Engineer: The target is small ribosomal subunit protein uS8 from Endomicrobium trichonymphae: MIIDPISDMFTRIRNANLKLHEKVDVPSSKLKLGIAKILKEEGYISNYEIKGIENQTQSVLRIHLRYTSKGKVVLQGIKRISKSSLRIYKGHSDVPRTIGGLGVTIISTSKGLMTDGQARKDKIGGEVIGCVW

The starting binder is a nanobody: EVQLLESGGGEVQPGGSLRLSCAASGFTLSTNFNSWYRQAPGKQREWVSTIIEDGSTFYAESVKGRFTISRDNAKNTLYLQMSSLRAEDTAVYYCATLRFFGDSDGSDFYEYWGQGTLVTVKP

How does it sit?

Analyst: Numbering each chain sequentially, binder residues Phe33 in CDR1, Trp47 in the framework, and Thr50, Ile52 and Phe58 in CDR2 surround the target's loop residue Ile99. Binder Glu53 pairs with target Lys79, while CDR3 reaches target residues including Ile81, Lys90 and Pro96. All structures and binding effects here are computed, not measured.

Engineer: Is p.Phe33Met a help, a hindrance, or neither for binding?

Analyst: Neither, really, as predicted. Methionine keeps target Ile99 and Trp133 but trades Lys79 for Thr98. New CDR3 contacts with target Arg80 and Ile81 may offset losing the ring. The start remains the running best.

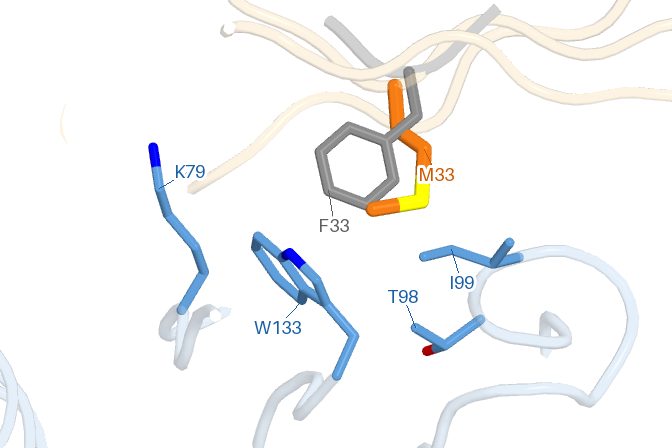
p.Phe33Met, old side chain gray and new orange, with target Lys79, Thr98, Ile99 and Trp133 in blue. These views use one predicted model apiece and draw its polar contacts as dashes; the text counts only contacts that most of the models share.

Engineer: What's the verdict on p.Leu98Tyr in CDR3?

Analyst: Neutral, with predicted binding about unchanged. Tyrosine rests against target Pro96, as leucine does, and adds a hydrogen bond to the target's Arg97 backbone without evident benefit.

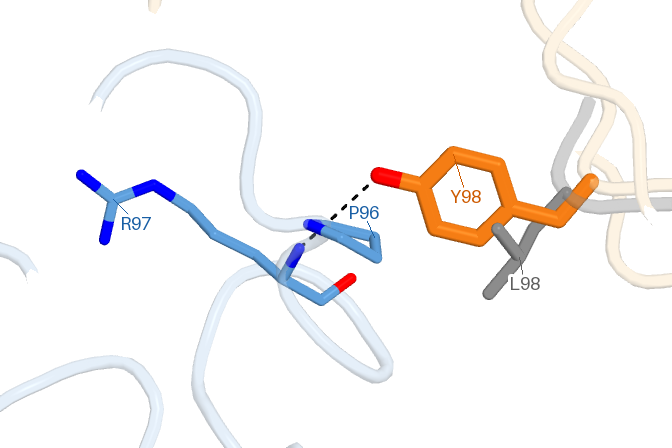
p.Leu98Tyr with target Pro96 and Arg97.

Engineer: Is p.Glu53Gln something I'd regret ordering?

Analyst: Not really; expected binding is similar. Uncharged glutamine loses the salt bridge and only grazes target Lys79, suggesting that the charge pair is dispensable in this design.

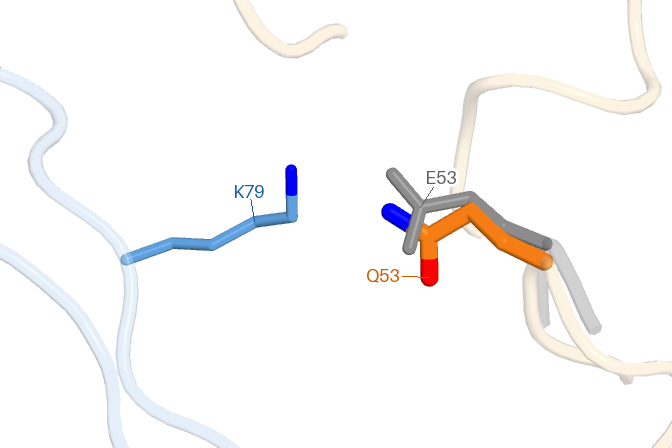
p.Glu53Gln with target Lys79.

Engineer: What is the net effect of p.Thr50Leu?

Analyst: A large predicted loss. Threonine nestles against target Ile99, whereas the leucine variant has no reliable placement. The larger side chain may crowd the loop.

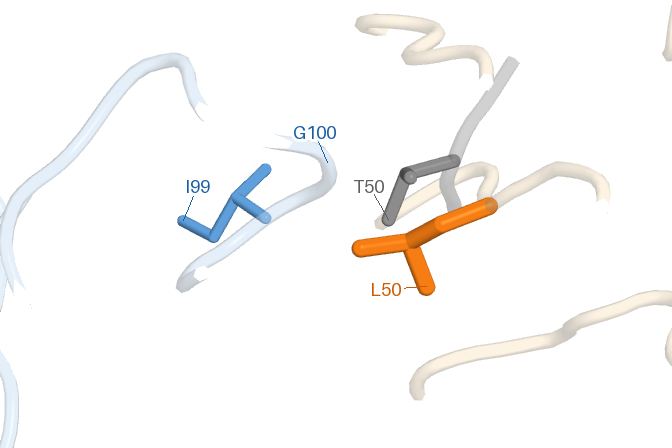
p.Thr50Leu with target Ile99 and Gly100.

Engineer: Does p.Thr50Phe improve recognition of the target?

Analyst: No, modelled recognition worsens greatly. The binding arrangement is again uncertain. Threonine's space beside target Ile99 may be too tight for a ring, however hydrophobic.

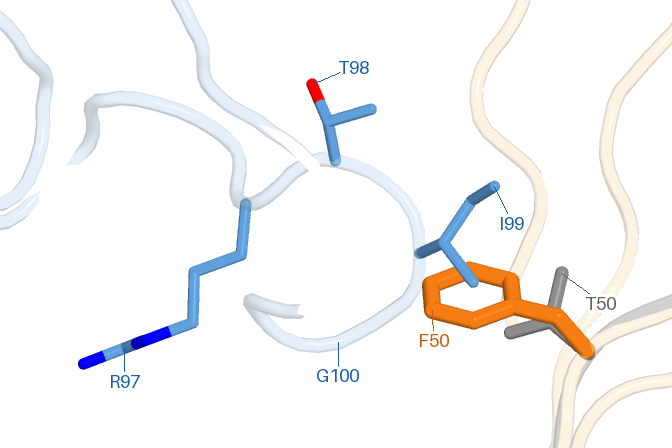
p.Thr50Phe laid onto the earlier design's pose, with target Arg97, Thr98, Ile99 and Gly100.

Engineer: Your verdict on p.Phe58Tyr: help, hindrance, or neither?

Analyst: A large predicted help. The ring still lies against target Ile99 and Leu102, and the added hydroxyl hydrogen-bonds to Gln76 on a target strand, plausibly anchoring that packing. Binder Phe109 also gains contact with target Pro96. This variant becomes the running best, the base for what follows.

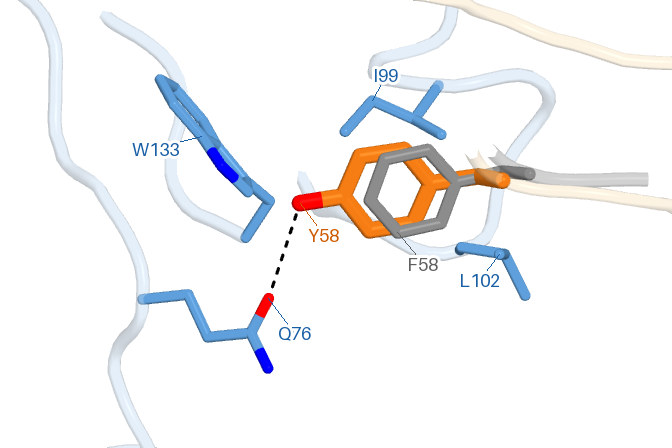
p.Phe58Tyr with target Gln76, Ile99, Leu102 and Trp133.

Engineer: What's the verdict on p.Glu53Phe?

Analyst: Unfavourable, with much weaker predicted binding. The salt bridge to target Lys79 gives way to packing against target Trp133. Since glutamine is tolerated in the starting design, I suspect the ring's bulk or lack of polarity more than the lost charge.

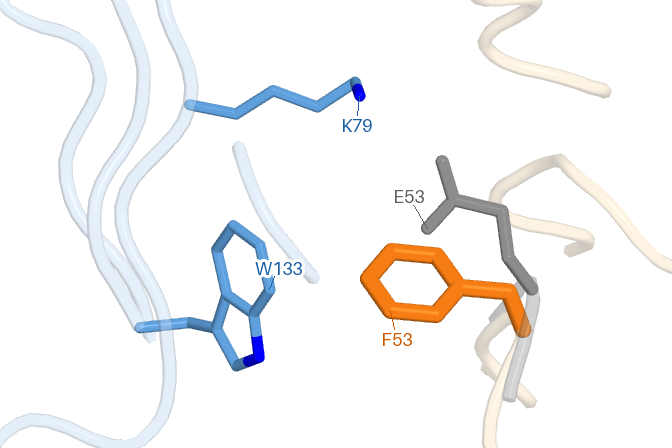
p.Glu53Phe with target Lys79 and Trp133.

Engineer: Would I regret ordering p.Leu98Ile?

Analyst: Probably; computed binding gets far worse. Both side chains touch target Pro96, so the contacts don't explain it. Isoleucine branches closer to the backbone, which might disturb CDR3's shape.

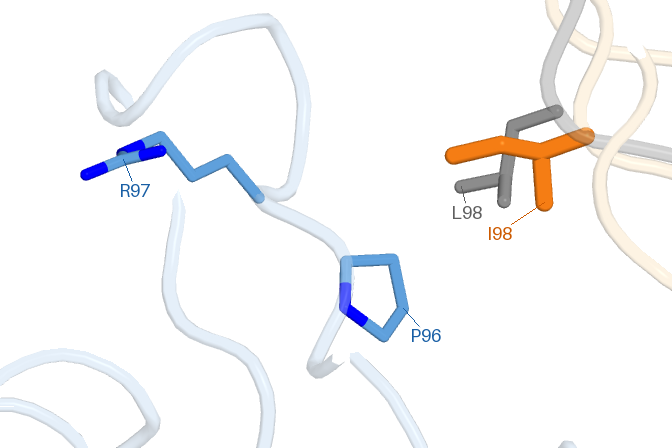
p.Leu98Ile with target Pro96 and Arg97.

Engineer: What is the net effect of p.Phe33Met now that the binder carries Tyr58?

Analyst: A large predicted loss. Methionine retains target Ile99 and Trp133, but the nanobody shifts. Binder Ile52 leaves target Ile99, and CDR3 gains some contacts while losing others, including binder Phe109 against target Ile81. A mutation that is neutral in one background can be costly in another.

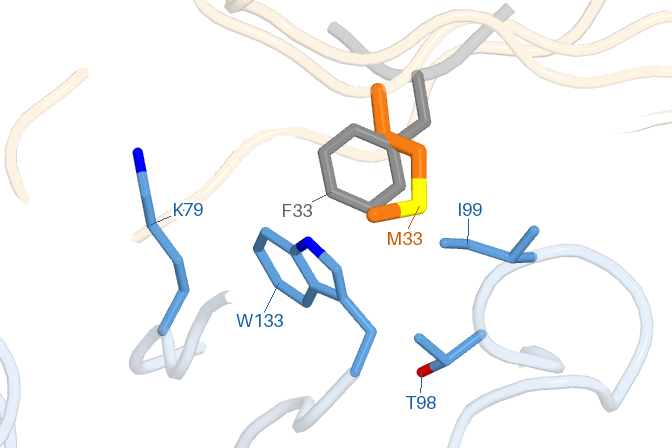
p.Phe33Met with target Lys79, Thr98, Ile99 and Trp133.

Engineer: Does p.Phe100Lys in CDR3 confer improved recognition?

Analyst: No, predicted recognition worsens sharply. Phenylalanine covers target Lys79, Ile81 and Cys131, while lysine yields no dependable pose. A positive charge probably suits neither the nonpolar patch nor the target's lysine.

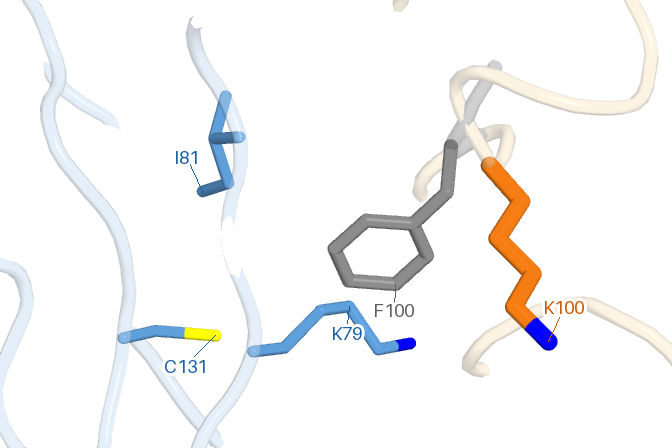
p.Phe100Lys with target Lys79, Ile81 and Cys131.

Engineer: Is p.Phe109Met, also in CDR3, a help, a hindrance, or neither?

Analyst: Neither, by prediction. Methionine keeps target Ile81 and Pro96, loses Ile88, and adds a backbone hydrogen bond to target Lys90. Binder Asp108 forms a salt bridge with that lysine, but binder Phe101 leaves target Lys83 and Leu86. These changes may cancel, and phenylalanine stays.

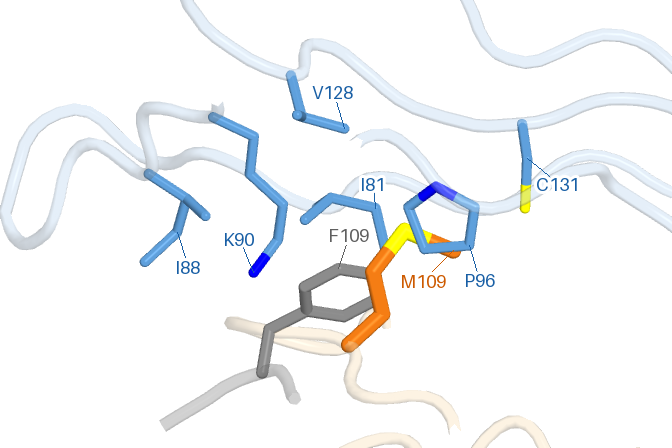
p.Phe109Met with target Ile81, Ile88, Lys90 and Pro96.

Engineer: What's the verdict on p.Thr50Asn?

Analyst: Unfavourable, with far weaker modelled binding and no trustworthy placement. Polar and nonpolar replacements alike fare badly, so threonine's compact shape beside target Ile99 may be what matters.

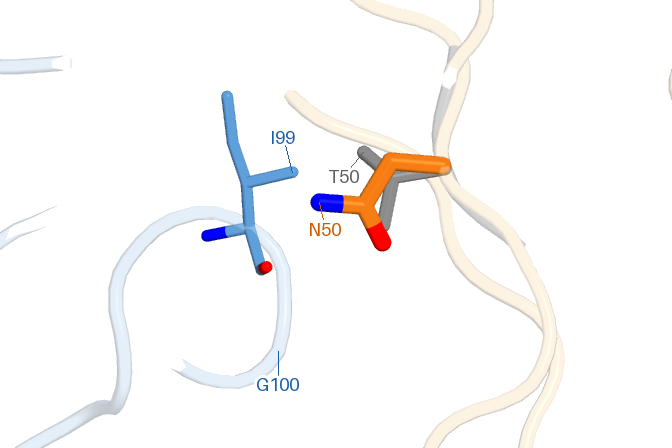
p.Thr50Asn laid onto the earlier design's pose, with target Ile99 and Gly100.

Engineer: Is p.Tyr58Gln a mutation I'd regret?

Analyst: Probably; expected binding gets much worse, and the pose is uncertain. Glutamine could in principle hydrogen-bond to target Gln76, but it lacks the ring that lies against target Ile99 and Leu102.

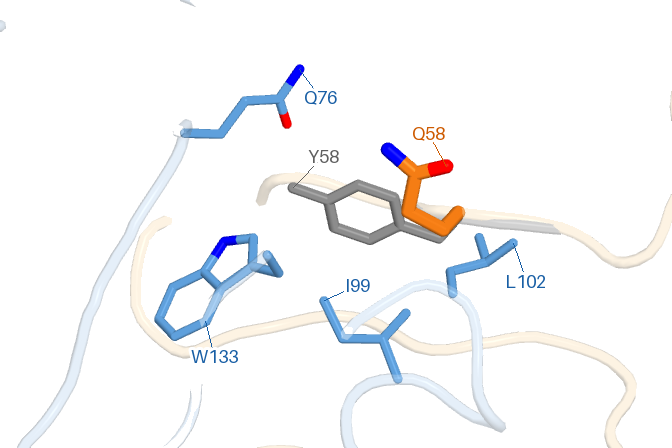
p.Tyr58Gln laid onto the earlier design's pose, with target Gln76, Ile99, Leu102 and Trp133.

Engineer: What is the net effect of p.Tyr58Ser?

Analyst: A large predicted loss, again without a settled pose. Serine keeps a hydroxyl but is probably too short to reach target Gln76 or cover Ile99 and Leu102. The hydroxyl seems useful when a ring positions it.

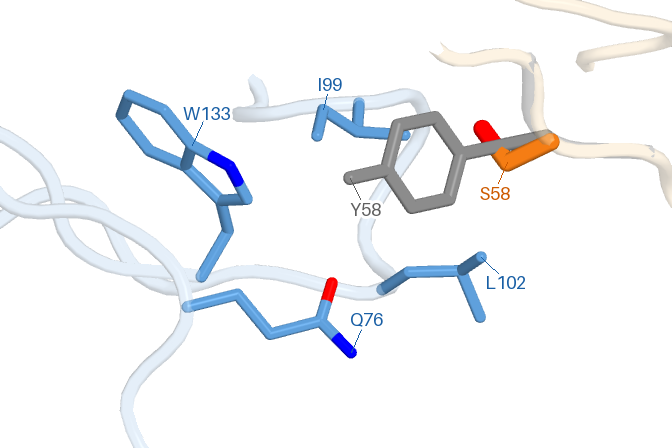
p.Tyr58Ser laid onto the earlier design's pose, with target Gln76, Ile99, Leu102 and Trp133.

Engineer: Does p.Leu98Val improve recognition?

Analyst: No, computed recognition worsens. Leucine reaches target Pro96, while the shorter valine makes no consistent target contact, and binder Ile52 loses target Ile99. Reach alone can't explain isoleucine's result, so their shared branching near the backbone may contribute.

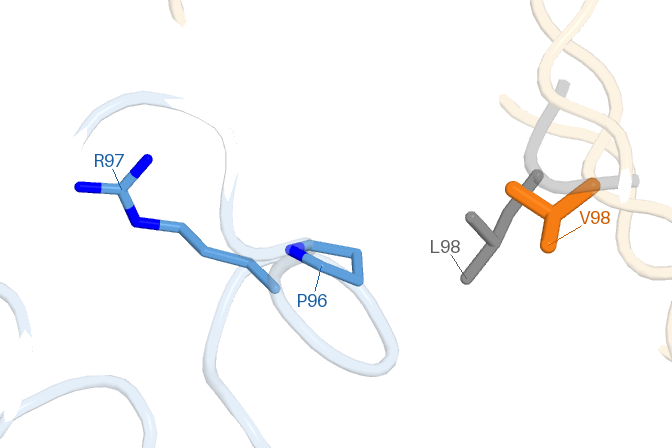
p.Leu98Val with target Pro96 and Arg97.

Engineer: Could you give me your verdict on p.Phe33Lys: help, hindrance, or neither?

Analyst: A large predicted hindrance, leaving no convincing pose. Lysine would put a charge where the ring meets target Ile99 and Trp133, a likely mismatch with that hydrophobic surface.

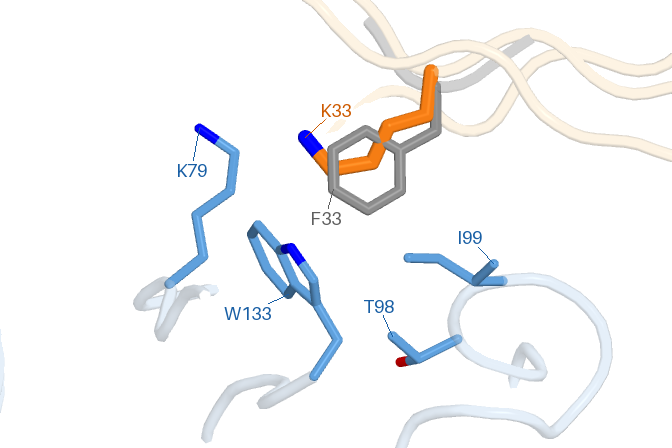
p.Phe33Lys laid onto the earlier design's pose, with target Lys79, Thr98, Ile99 and Trp133.

Engineer: What's the verdict on p.Phe101Tyr in CDR3?

Analyst: Favourable: predicted binding improves. Phenylalanine touches target Lys83, Leu86 and Ile88. Of these, tyrosine keeps only Lys83, but it hydrogen-bonds to the target backbone at Arg80 and Ile81. Binder Asp108 and Phe109 gain backbone hydrogen bonds to target Lys90, and Phe109 also reaches target Thr105, although binder Phe100 loses target Cys131. The new bonds may seat CDR3 more firmly. This variant becomes the running best.

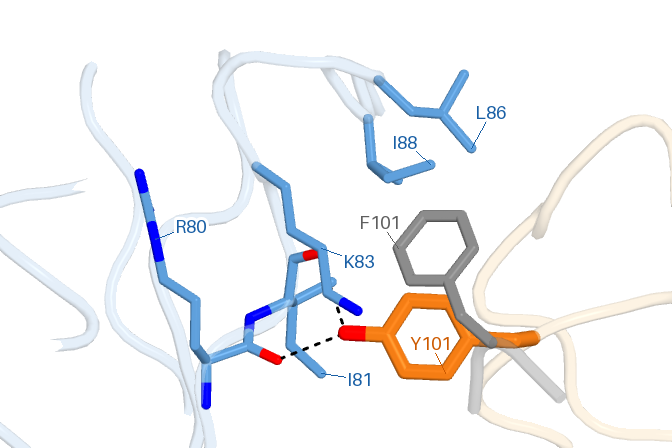
p.Phe101Tyr with target Arg80, Ile81, Lys83, Leu86 and Ile88.

Engineer: Which design is best overall?

Analyst: The one carrying p.Phe58Tyr and p.Phe101Tyr, with a confidently modelled interface and far better predicted binding than the start: EVQLLESGGGEVQPGGSLRLSCAASGFTLSTNFNSWYRQAPGKQREWVSTIIEDGSTYYAESVKGRFTISRDNAKNTLYLQMSSLRAEDTAVYYCATLRFYGDSDGSDFYEYWGQGTLVTVKP

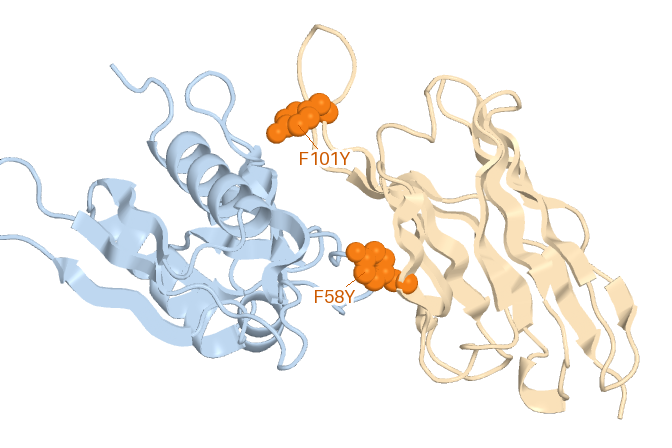
The final complex, target pale blue and binder pale orange, with the side chains from p.Phe58Tyr and p.Phe101Tyr as orange spheres.

Engineer: What does this target want from a binder?

Analyst: The predictions favour a snug, mostly hydrophobic cradle for target Ile99, built from binder Phe33, Trp47, Thr50, Ile52 and Tyr58, though no variant tests Trp47 or Ile52. In CDR3, they favour Leu98 against target Pro96, with hydrophobic side chains at binder positions 100 and 109 around target Ile81. Methionine serves about as well as phenylalanine at 109.

At binder positions 58 and 101 they favour tyrosine, whose ring packs while its hydroxyl can reach target Gln76 or the target backbone, respectively. Binder position 53 seems to suit a polar side chain near target Lys79.

In the binder, the predictions argue against enlarging Thr50, removing the ring at 33 or 58, and placing lysine at 100, phenylalanine at 53, or isoleucine or valine at 98.